# Side-chain changes in a minibinder for a TonB-dependent receptor plug domain protein

The target is a TonB-dependent receptor plug domain-containing protein from Mucilaginibacter.

Target sequence: MRLVYIFSLVFAFGVVKAQDNHMVITTSNQNTPKPLYVIDDVVTKDVSALSGVNPNDIESIEILKDANSTAVYGNDGVNGVIVVKTQKYVKRKTLNKLAEFSAKLQRYLKHKSDTASFRYLINGRQPADSARQTPGTVFSLPKSAIKSVEFKKPKTGEKAIVKITTKP

Starting binder: MLVLKTKDGKEFVFGKIEVSDDGIIFTEPRLYKEKDIEEVKKHYEILKKRKDEHPVYRSLYEALKDFLEKQ

Folding the sequences together gives this model.
């Protein structure tokens, strides 16, 4: 759609129909082959799926270009892959990963809403991007690198604390 | 930079770009303000260098070029 405003990627939410120019930056040119979209692990070729995502809720957009795209996604990835991760998705995936190492954290998550706030320490230090709701450093940490997780329940007015110890 | 525009005209900028051989990652979205123009220029320069690597990168480069020319 040439009416895609040059700089819009995602707008339109709720029950509003997907009539919008969602890919203003990457797909406004009809001659460009259509990439594969992966939104919170949901694979689709339908760009209108982006219309349900508020830009404020996006944690990251990753644009993959090489053979690794096709190694993971097969022929569907030959025109590139656009990976969108929302903040809620990144938080959920991170906490579920860490809860595998702490029964206390696992129990805490069963009784708390998605609005709970956490502070993360890796080997006693805050990640450089610790101001984010879920630091990318913690999200990207593979399970195989984790030795242990210690969880401290929040005191009134304080964030819960998740301490991660990595393997040597 | 990837600039996101909502239907009601609000613009969002990504405050961080990470580059690898496999792709380009945009993070830290925030509502655009005039002070963010230098961050947009940084994203433009990265995409300018890589625009020939993939049609999607070229499309992003052209969009940022047009955005900066309007400022």
């Amino acid at each position: 759609m040439r009416l895609v405003y040059i700089f819009s990627l995602v707008f339109a939410f709720g029950v509003v129909k997907a009539q919008d120019n969602h890919m203003v930056i990457t797909t406004s040119n009809q001659n460009t082959p259509k990439p594969l979209y992966v939104i919170d692990d949901v694979v689709t070729k339908d760009v209108s799926a982006l219309s349900g995502v508020n830009p404020n809720d996006i944690e990251s957009i990753e644009i993959l270009k090489d053979a690794n795209s096709t190694a993971v996604y097969g022929n569907d990835g030959v025109n590139g892959v656009i990976v969108v991760k929302t903040q809620k998705y990144v938080k959920r995936k991170t906490l579920n990963k860490l809860a595998e190492f702490s029964a206390k954290l696992q129990r805490y998550l069963k009784h708390k809403s998605d609005t709970a706030s956490f502070r993360y320490l890796i080997n006693g230090r805050q990640p450089a991007d610790s101001a984010r709701q879920t630091p990318g450093t913690v999200f990207s940490l593979p399970k195989s690198a984790i030795k242990s997780v210690e969880f401290k329940k929040p005191k009134t007015g304080e964030k819960a604390i998740v301490k991660i110890t990595t393997k040597p | 930079m990837l600039v996101l525009k909502t239907k009601d005209g609000k613009e969002f900028v990504f405050g961080k770009i990470e580059v690898s051989d496999d792709g380009i990652i945009f993070t830290e979205p925030r509502l655009y303000k005039e002070k963010d123009i230098e961050e947009v220029k940084k994203h433009y320069e990265i995409l300018k260098k890589r625009k020939d690597e993939h049609p999607v990168y070229r499309s992003l480069y052209e969009a940022l070029k047009d955005f900066l020319e309007k400022q």

All structures and outcomes here are computed, and every statement about binding rests on a prediction rather than a measurement.

## F12L

F12L ranks lower than the starting design. The binder's F12, in its second strand, rests against target P55 and N56, and with leucine the model finds no reliable placement. Proline often stacks well against aromatic rings, so the smaller, branched side chain may cover this patch less well.

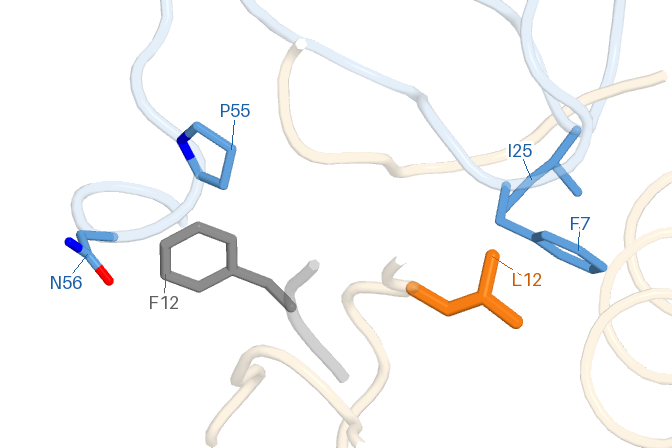
F12L laid onto the earlier pose near target P55 and N56, with the old side chain gray, the new one orange and target residues blue. These views use one predicted model apiece and draw its polar contacts as dashes; the text follows the consensus of the predictions, so the two can differ.

## F26I+K70R

The pair F26I+K70R is predicted to be harmful. In the binder's third strand, F26 forms a backbone hydrogen bond with target I61, while the helical K70 has no lasting target contact. The mutant's pose is uncertain. Isoleucine could make the same backbone bond, so side-chain fit may matter, but neither mutation is isolated.

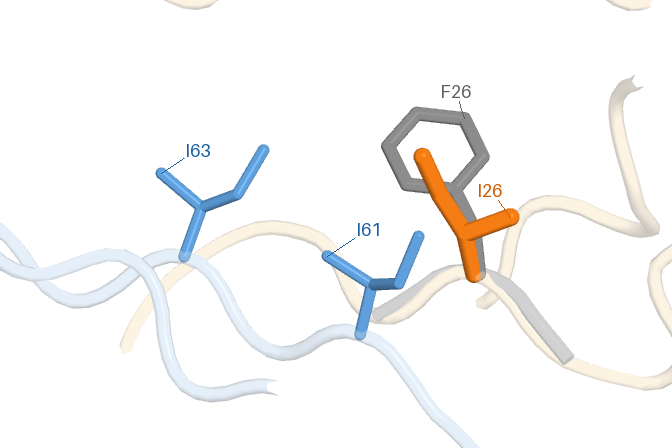
F26I with target I61 and I63.

## F67W

By the model, F67W is less likely to bind. F67 lies in the binder's second helix without a consistent target contact, yet the mutant cannot be docked convincingly. The contacts offer no explanation, though the larger ring might disturb the binder's own packing.

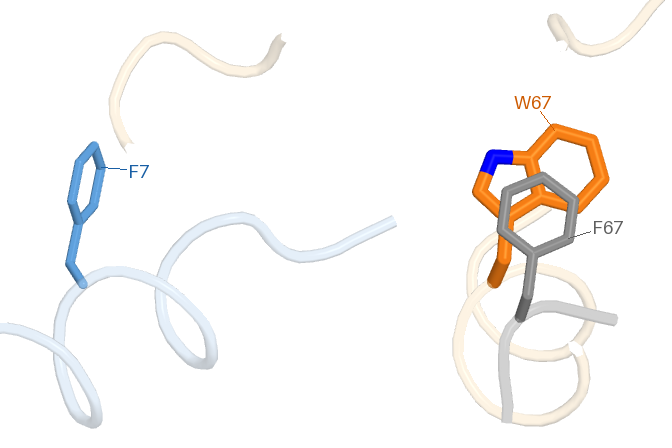
F67W with target F7.

## K5R

K5R ranks higher and becomes the incumbent. In the binder's first strand, K5 only grazes target Y5 and F7, whereas R5 lies against target H22 in a shifted pose. Arginine's flat guanidinium group can stack on a histidine ring, which may contribute to the gain.

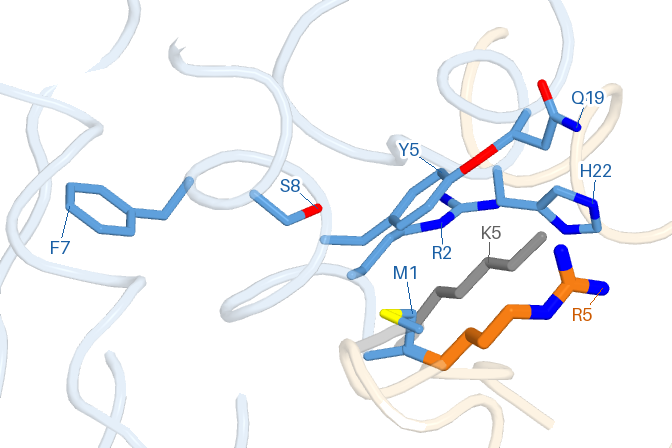
K5R with target Y5, F7 and H22.

## L4Q+K7R+E53V

L4Q+K7R+E53V ranks far lower than the incumbent. The binder's L4 brushes target P55, I58 and I61, its loop residue K7 has no stable contact, and E53, in its first helix, forms a salt bridge with target K65. No trustworthy pose remains. A polar amide beside a nonpolar patch and the loss of the acid are both plausible costs.

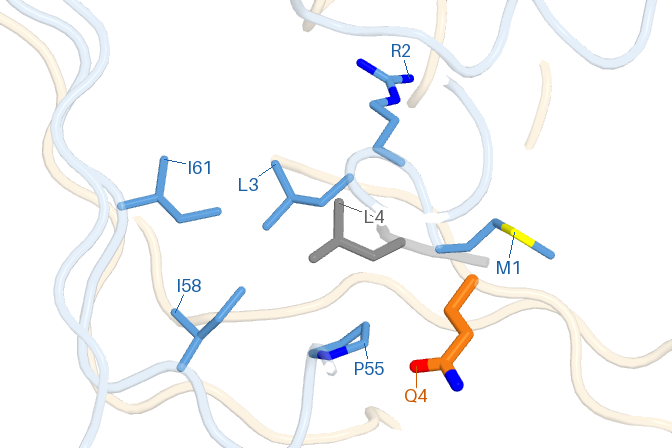
L4Q laid onto the earlier pose near target P55, I58 and I61.

## K7E+E28Q+L60N

The model judges K7E+E28Q+L60N much less likely to bind and cannot settle on a pose. Of the original binder residues, K7 makes no regular contact, E28 skims target E59, and L60 presses against target I63 from the second helix. Asparagine is a poor partner for isoleucine, making L60N a reasonable suspect, although the charge changes may also count.

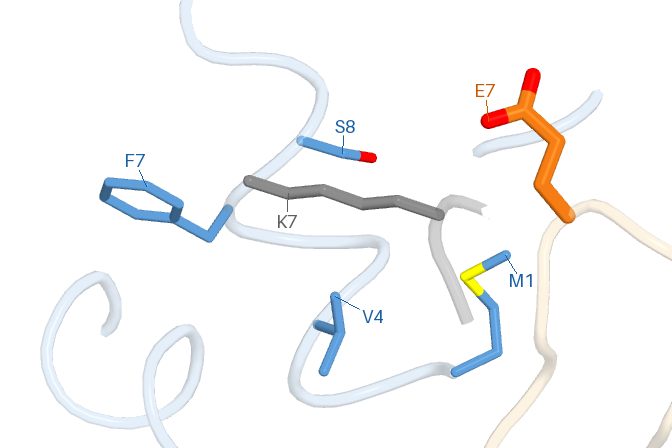
K7E laid onto the earlier pose near target M1, V4, F7 and S8.

## L4Y+F12I+I24M

L4Y+F12I+I24M is predicted to be very harmful, and its placement is unresolved. The binder's L4 and F12 both face target P55, while I24 pairs its backbone with target I63. Position 12 again loses its ring, and position 24 loses a β-branched residue well suited to a strand. Either could matter, as could the bulk of tyrosine.

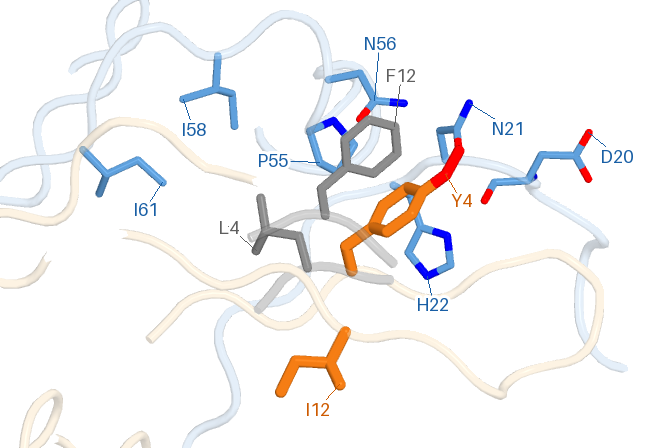
L4Y and F12I with target P55, N56, I58 and I61.

## K7R+D21E+K70F

K7R+D21E+K70F ranks far lower, with no dependable pose. In the incumbent, the binder's D21 makes a hydrogen bond to target K65 involving backbone, K70 just reaches target H22, and K7 has no persistent partner. These modest contacts do not account for so large a drop.

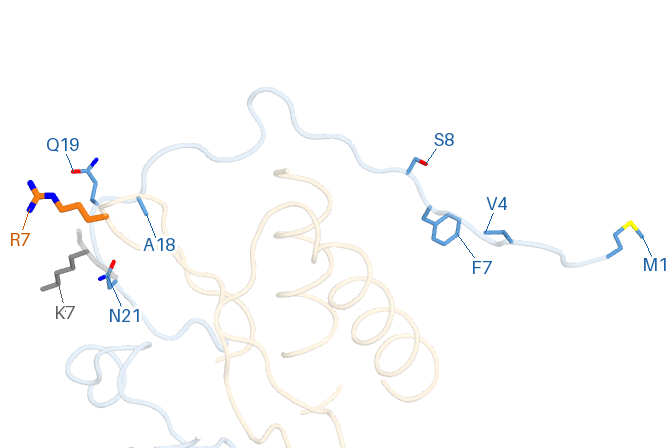
K7R with target M1, V4, F7 and Q19.

## L2I

L2I is less likely to bind, by the model. L2, near the binder's N-terminus, has no steady hold on the target in this incumbent, though it meets target I61 in the starting design. The mutant's position is uncertain. The two side chains are isomers, suggesting that branching matters here.

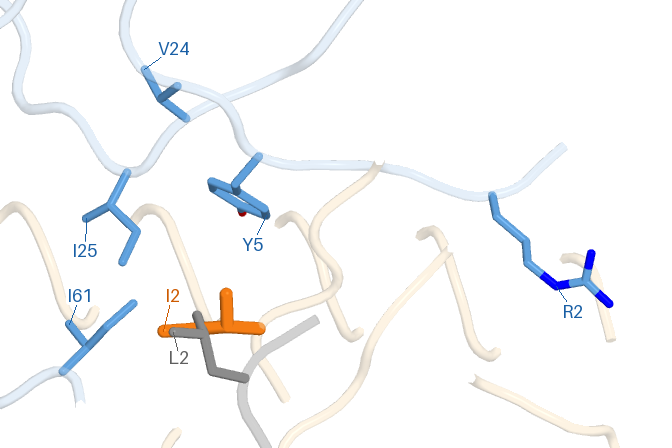
L2I with target Y5, V24, I25 and I61.

## E28N

The prediction for E28N is that it is harmful. The binder's loop residue E28 only fleetingly meets target E59, and the mutant has no well-defined pose. Removing an acid beside another acid might be expected to help, so this contact does not explain the result.

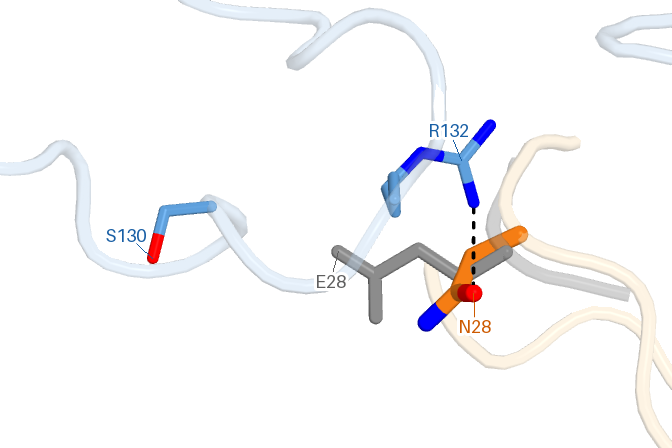
E28N with target S130 and R132.

## R5I+E53Y+V56M

R5I+E53Y+V56M ranks far below the incumbent and cannot be placed with confidence. Each mutation alters a contact: binder R5 with target H22, E53 with target K65, and V56 with target I63. Tyrosine cannot form the salt bridge, and methionine may crowd the space that valine fills, but their separate effects are unknown.

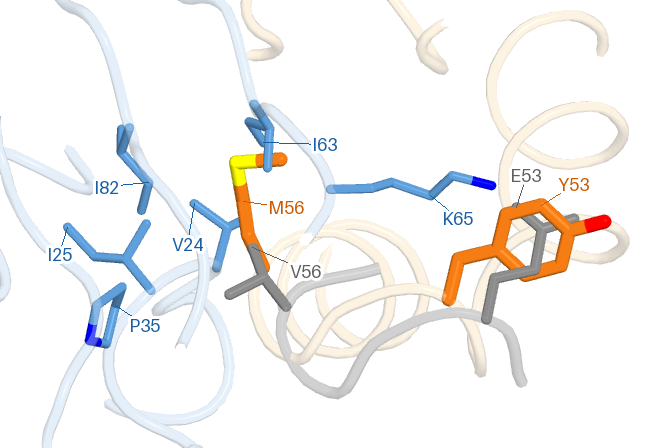
V56M and E53Y laid onto the earlier pose near target P35, I63, K65 and I82.

## E28R

E28R makes binding much less likely, by the model. Arginine could in principle pair with target E59, which the binder's E28 brushes, but no clear pose emerges. Since the neutral asparagine also ranks lower and charge reversal costs more, the acid seems useful, perhaps because target R132 is nearby.

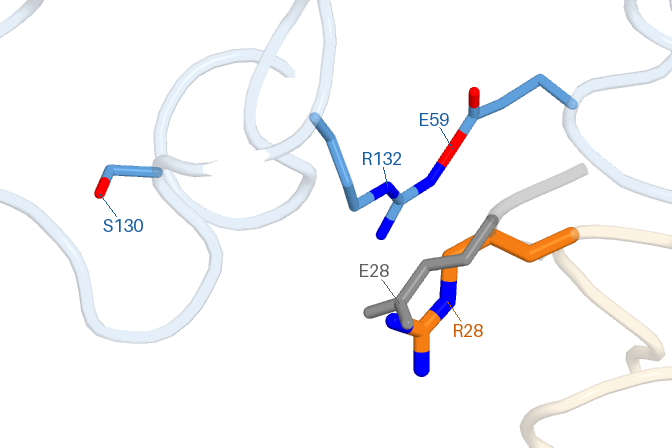
E28R with target E59, S130 and R132.

## R5K+V19E+G23T

R5K+V19E+G23T ranks far higher and is carried forward as the incumbent. Restoring the binder's K5 gives up the contact with target H22, and position 19 stays clear of the target as either valine or glutamate. In the third strand, G23 hardly meets target I63 and L64, whereas T23 nestles against target L64 and hydrogen bonds to target N68.

The pose moves. Binder D22 gains a salt bridge with target K65 but also approaches the like-charged target D66. Binder P29 leaves target I58, and Y57 loses its hydrogen bond to the target I63 backbone. Threonine favors strands and offers both a methyl and a hydroxyl, so it is a plausible source of the gain, though it is not tested alone.

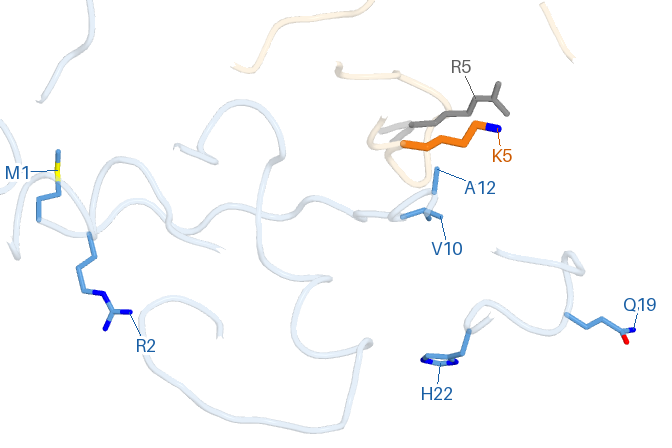
R5K with target M1, R2, Q19 and H22.

## T6G+V56A+E62Q

T6G+V56A+E62Q is predicted to be strongly harmful. The binder's T6 sits against target P55, a contact that glycine loses. V56 fits among target P35, I63 and I82, while alanine only grazes I63. Binder position 62 stays out of contact. In the shifted pose, binder L2 also leaves target I61 and H54 loses its hydrogen bond to target V78. Reduced nonpolar packing is a likely cause.

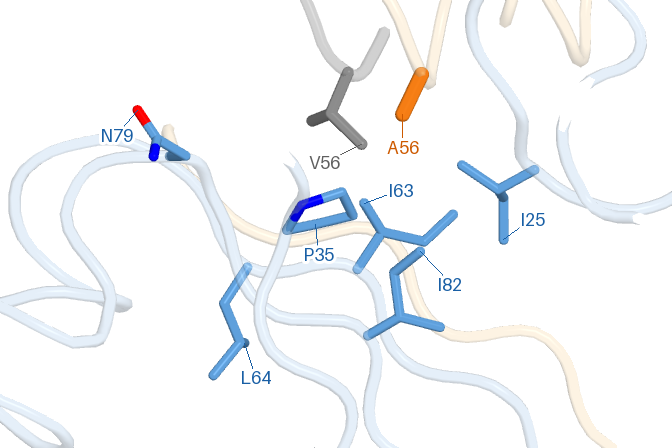
V56A with target P35, I63 and I82.

## L2F+T27V+V56Q

For L2F+T27V+V56Q, the rank is far lower and the pose is unreliable. In the incumbent, binder L2 contacts target I61, T27 contacts target S60, and V56 fills its nonpolar niche. The mutations enlarge the first, strip the hydroxyl from the second and make the third polar, and any of these could hurt.

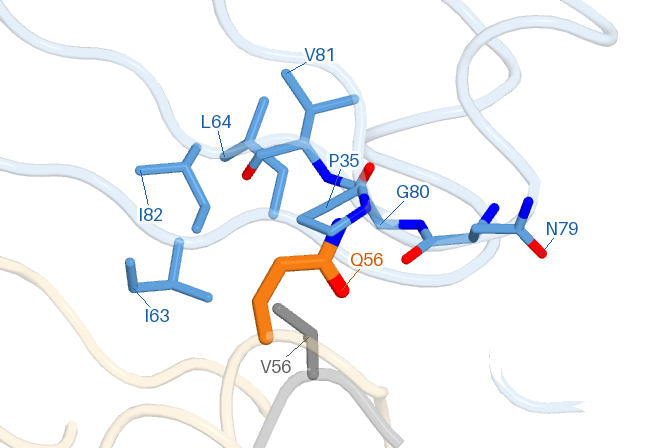
V56Q laid onto the earlier pose near target P35, I63 and I82.

## L2I+E28N

L2I+E28N ranks lower, as each mutation does alone in an earlier incumbent. Binder I2 keeps leucine's contact with target I61. N28 still brushes target E59 but loses glutamate's light touch on target R132, consistent with a weak charge attraction being useful there.

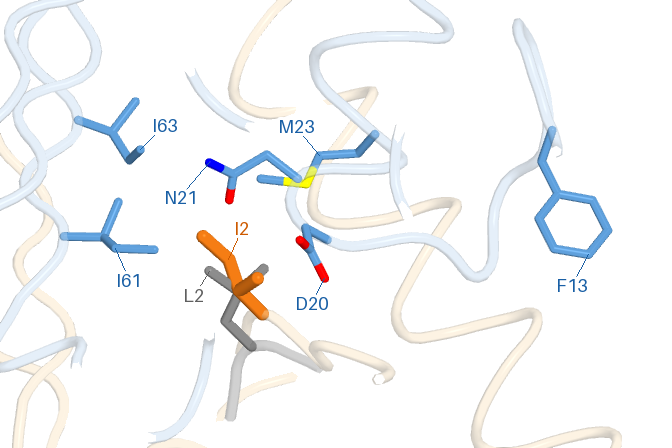
L2I with target M23, I61 and I63.

## D21E+E62F

D21E+E62F is predicted to be harmless, ranking about level with the incumbent, which stays. Binder E21 preserves the hydrogen bond to target K65, as expected if the bond does not depend on side-chain length. F62 gains a glancing contact with target S28, while binder L4 slips off target P55.

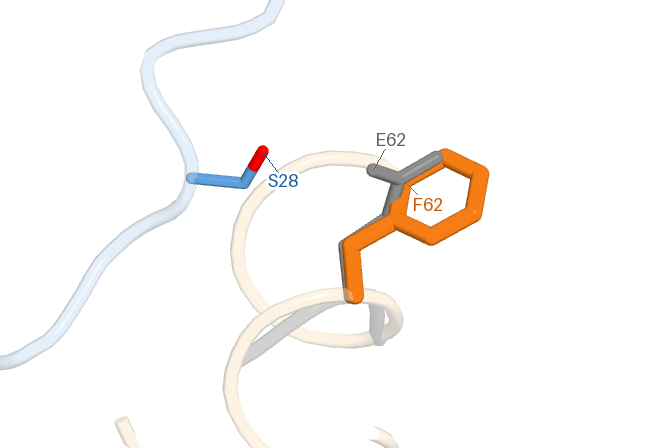
E62F near target S28, with the old binder laid onto the new pose.

## T6D+P29V

T6D+P29V is predicted to be helpful and becomes the incumbent. Binder D6 lies against target P55 much as threonine does. At position 29, in the fourth strand, proline skims target P55, I58 and E59, whereas valine settles against target N56 as the pose shifts. Valine restores a backbone NH and suits a strand, which may help, but the credit belongs to the pair.

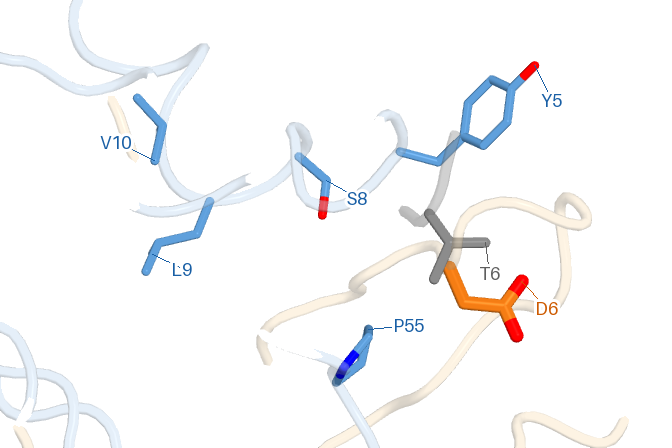
T6D with target Y5, L9 and P55.

## L2I+V13A+Y57I

By the model, L2I+V13A+Y57I is far less likely to bind, and it has no credible pose. Binder L2 touches target I61, V13 has no regular partner, and Y57 spans target I63 and K65 from the second helix. L2I is already unfavorable in an earlier incumbent, and losing the broad tyrosine ring probably adds to the cost.

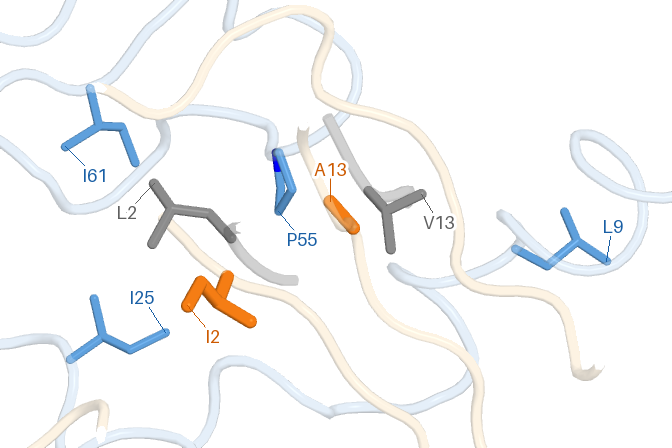
L2I and V13A with target P55 and I61.

## The final design

The best design is the starting binder with T6D+V19E+G23T+P29V. It ranks far higher than the start, and its interface is predicted with confidence.

Final binder: MLVLKDKDGKEFVFGKIEESDDTIIFTEVRLYKEKDIEEVKKHYEILKKRKDEHPVYRSLYEALKDFLEKQ

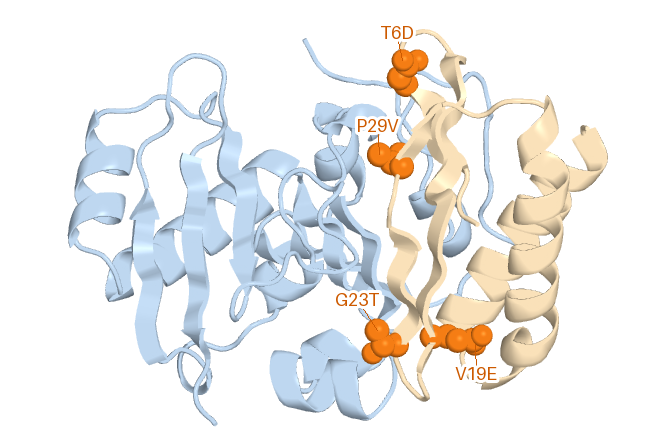
The final complex, with the target pale blue, the binder pale orange and side chains that differ from the start shown as orange spheres.

## What the target wants

The predictions favor a binder that pairs with the edge of the target's strand. The backbones of binder D22, I24 and F26 hydrogen bond to target K65, I63 and I61. Threonine at binder position 23, serving both target L64 and N68, accompanies the largest gain.

Nonpolar side chains cover this pairing. Binder V56, Y57 and L60 gather around target I63, L2 and F14 meet target I61, and F12 lies over target P55 and N56, with V29 also on N56. The predictions favor leucine at position 2 and the aromatic ring at 12. Every mutant that changes V56, whether to a smaller, longer or polar residue, ranks far lower, though always with other mutations present.

Acids at binder positions 22 and 53 complement target K65, and glutamate is preferred at 28 despite its slight contacts. The changes to avoid, on these predictions, are removing those acids, shrinking or polarizing the cover over target I63, and assuming that a residue without target contacts, such as binder F67, is free to vary.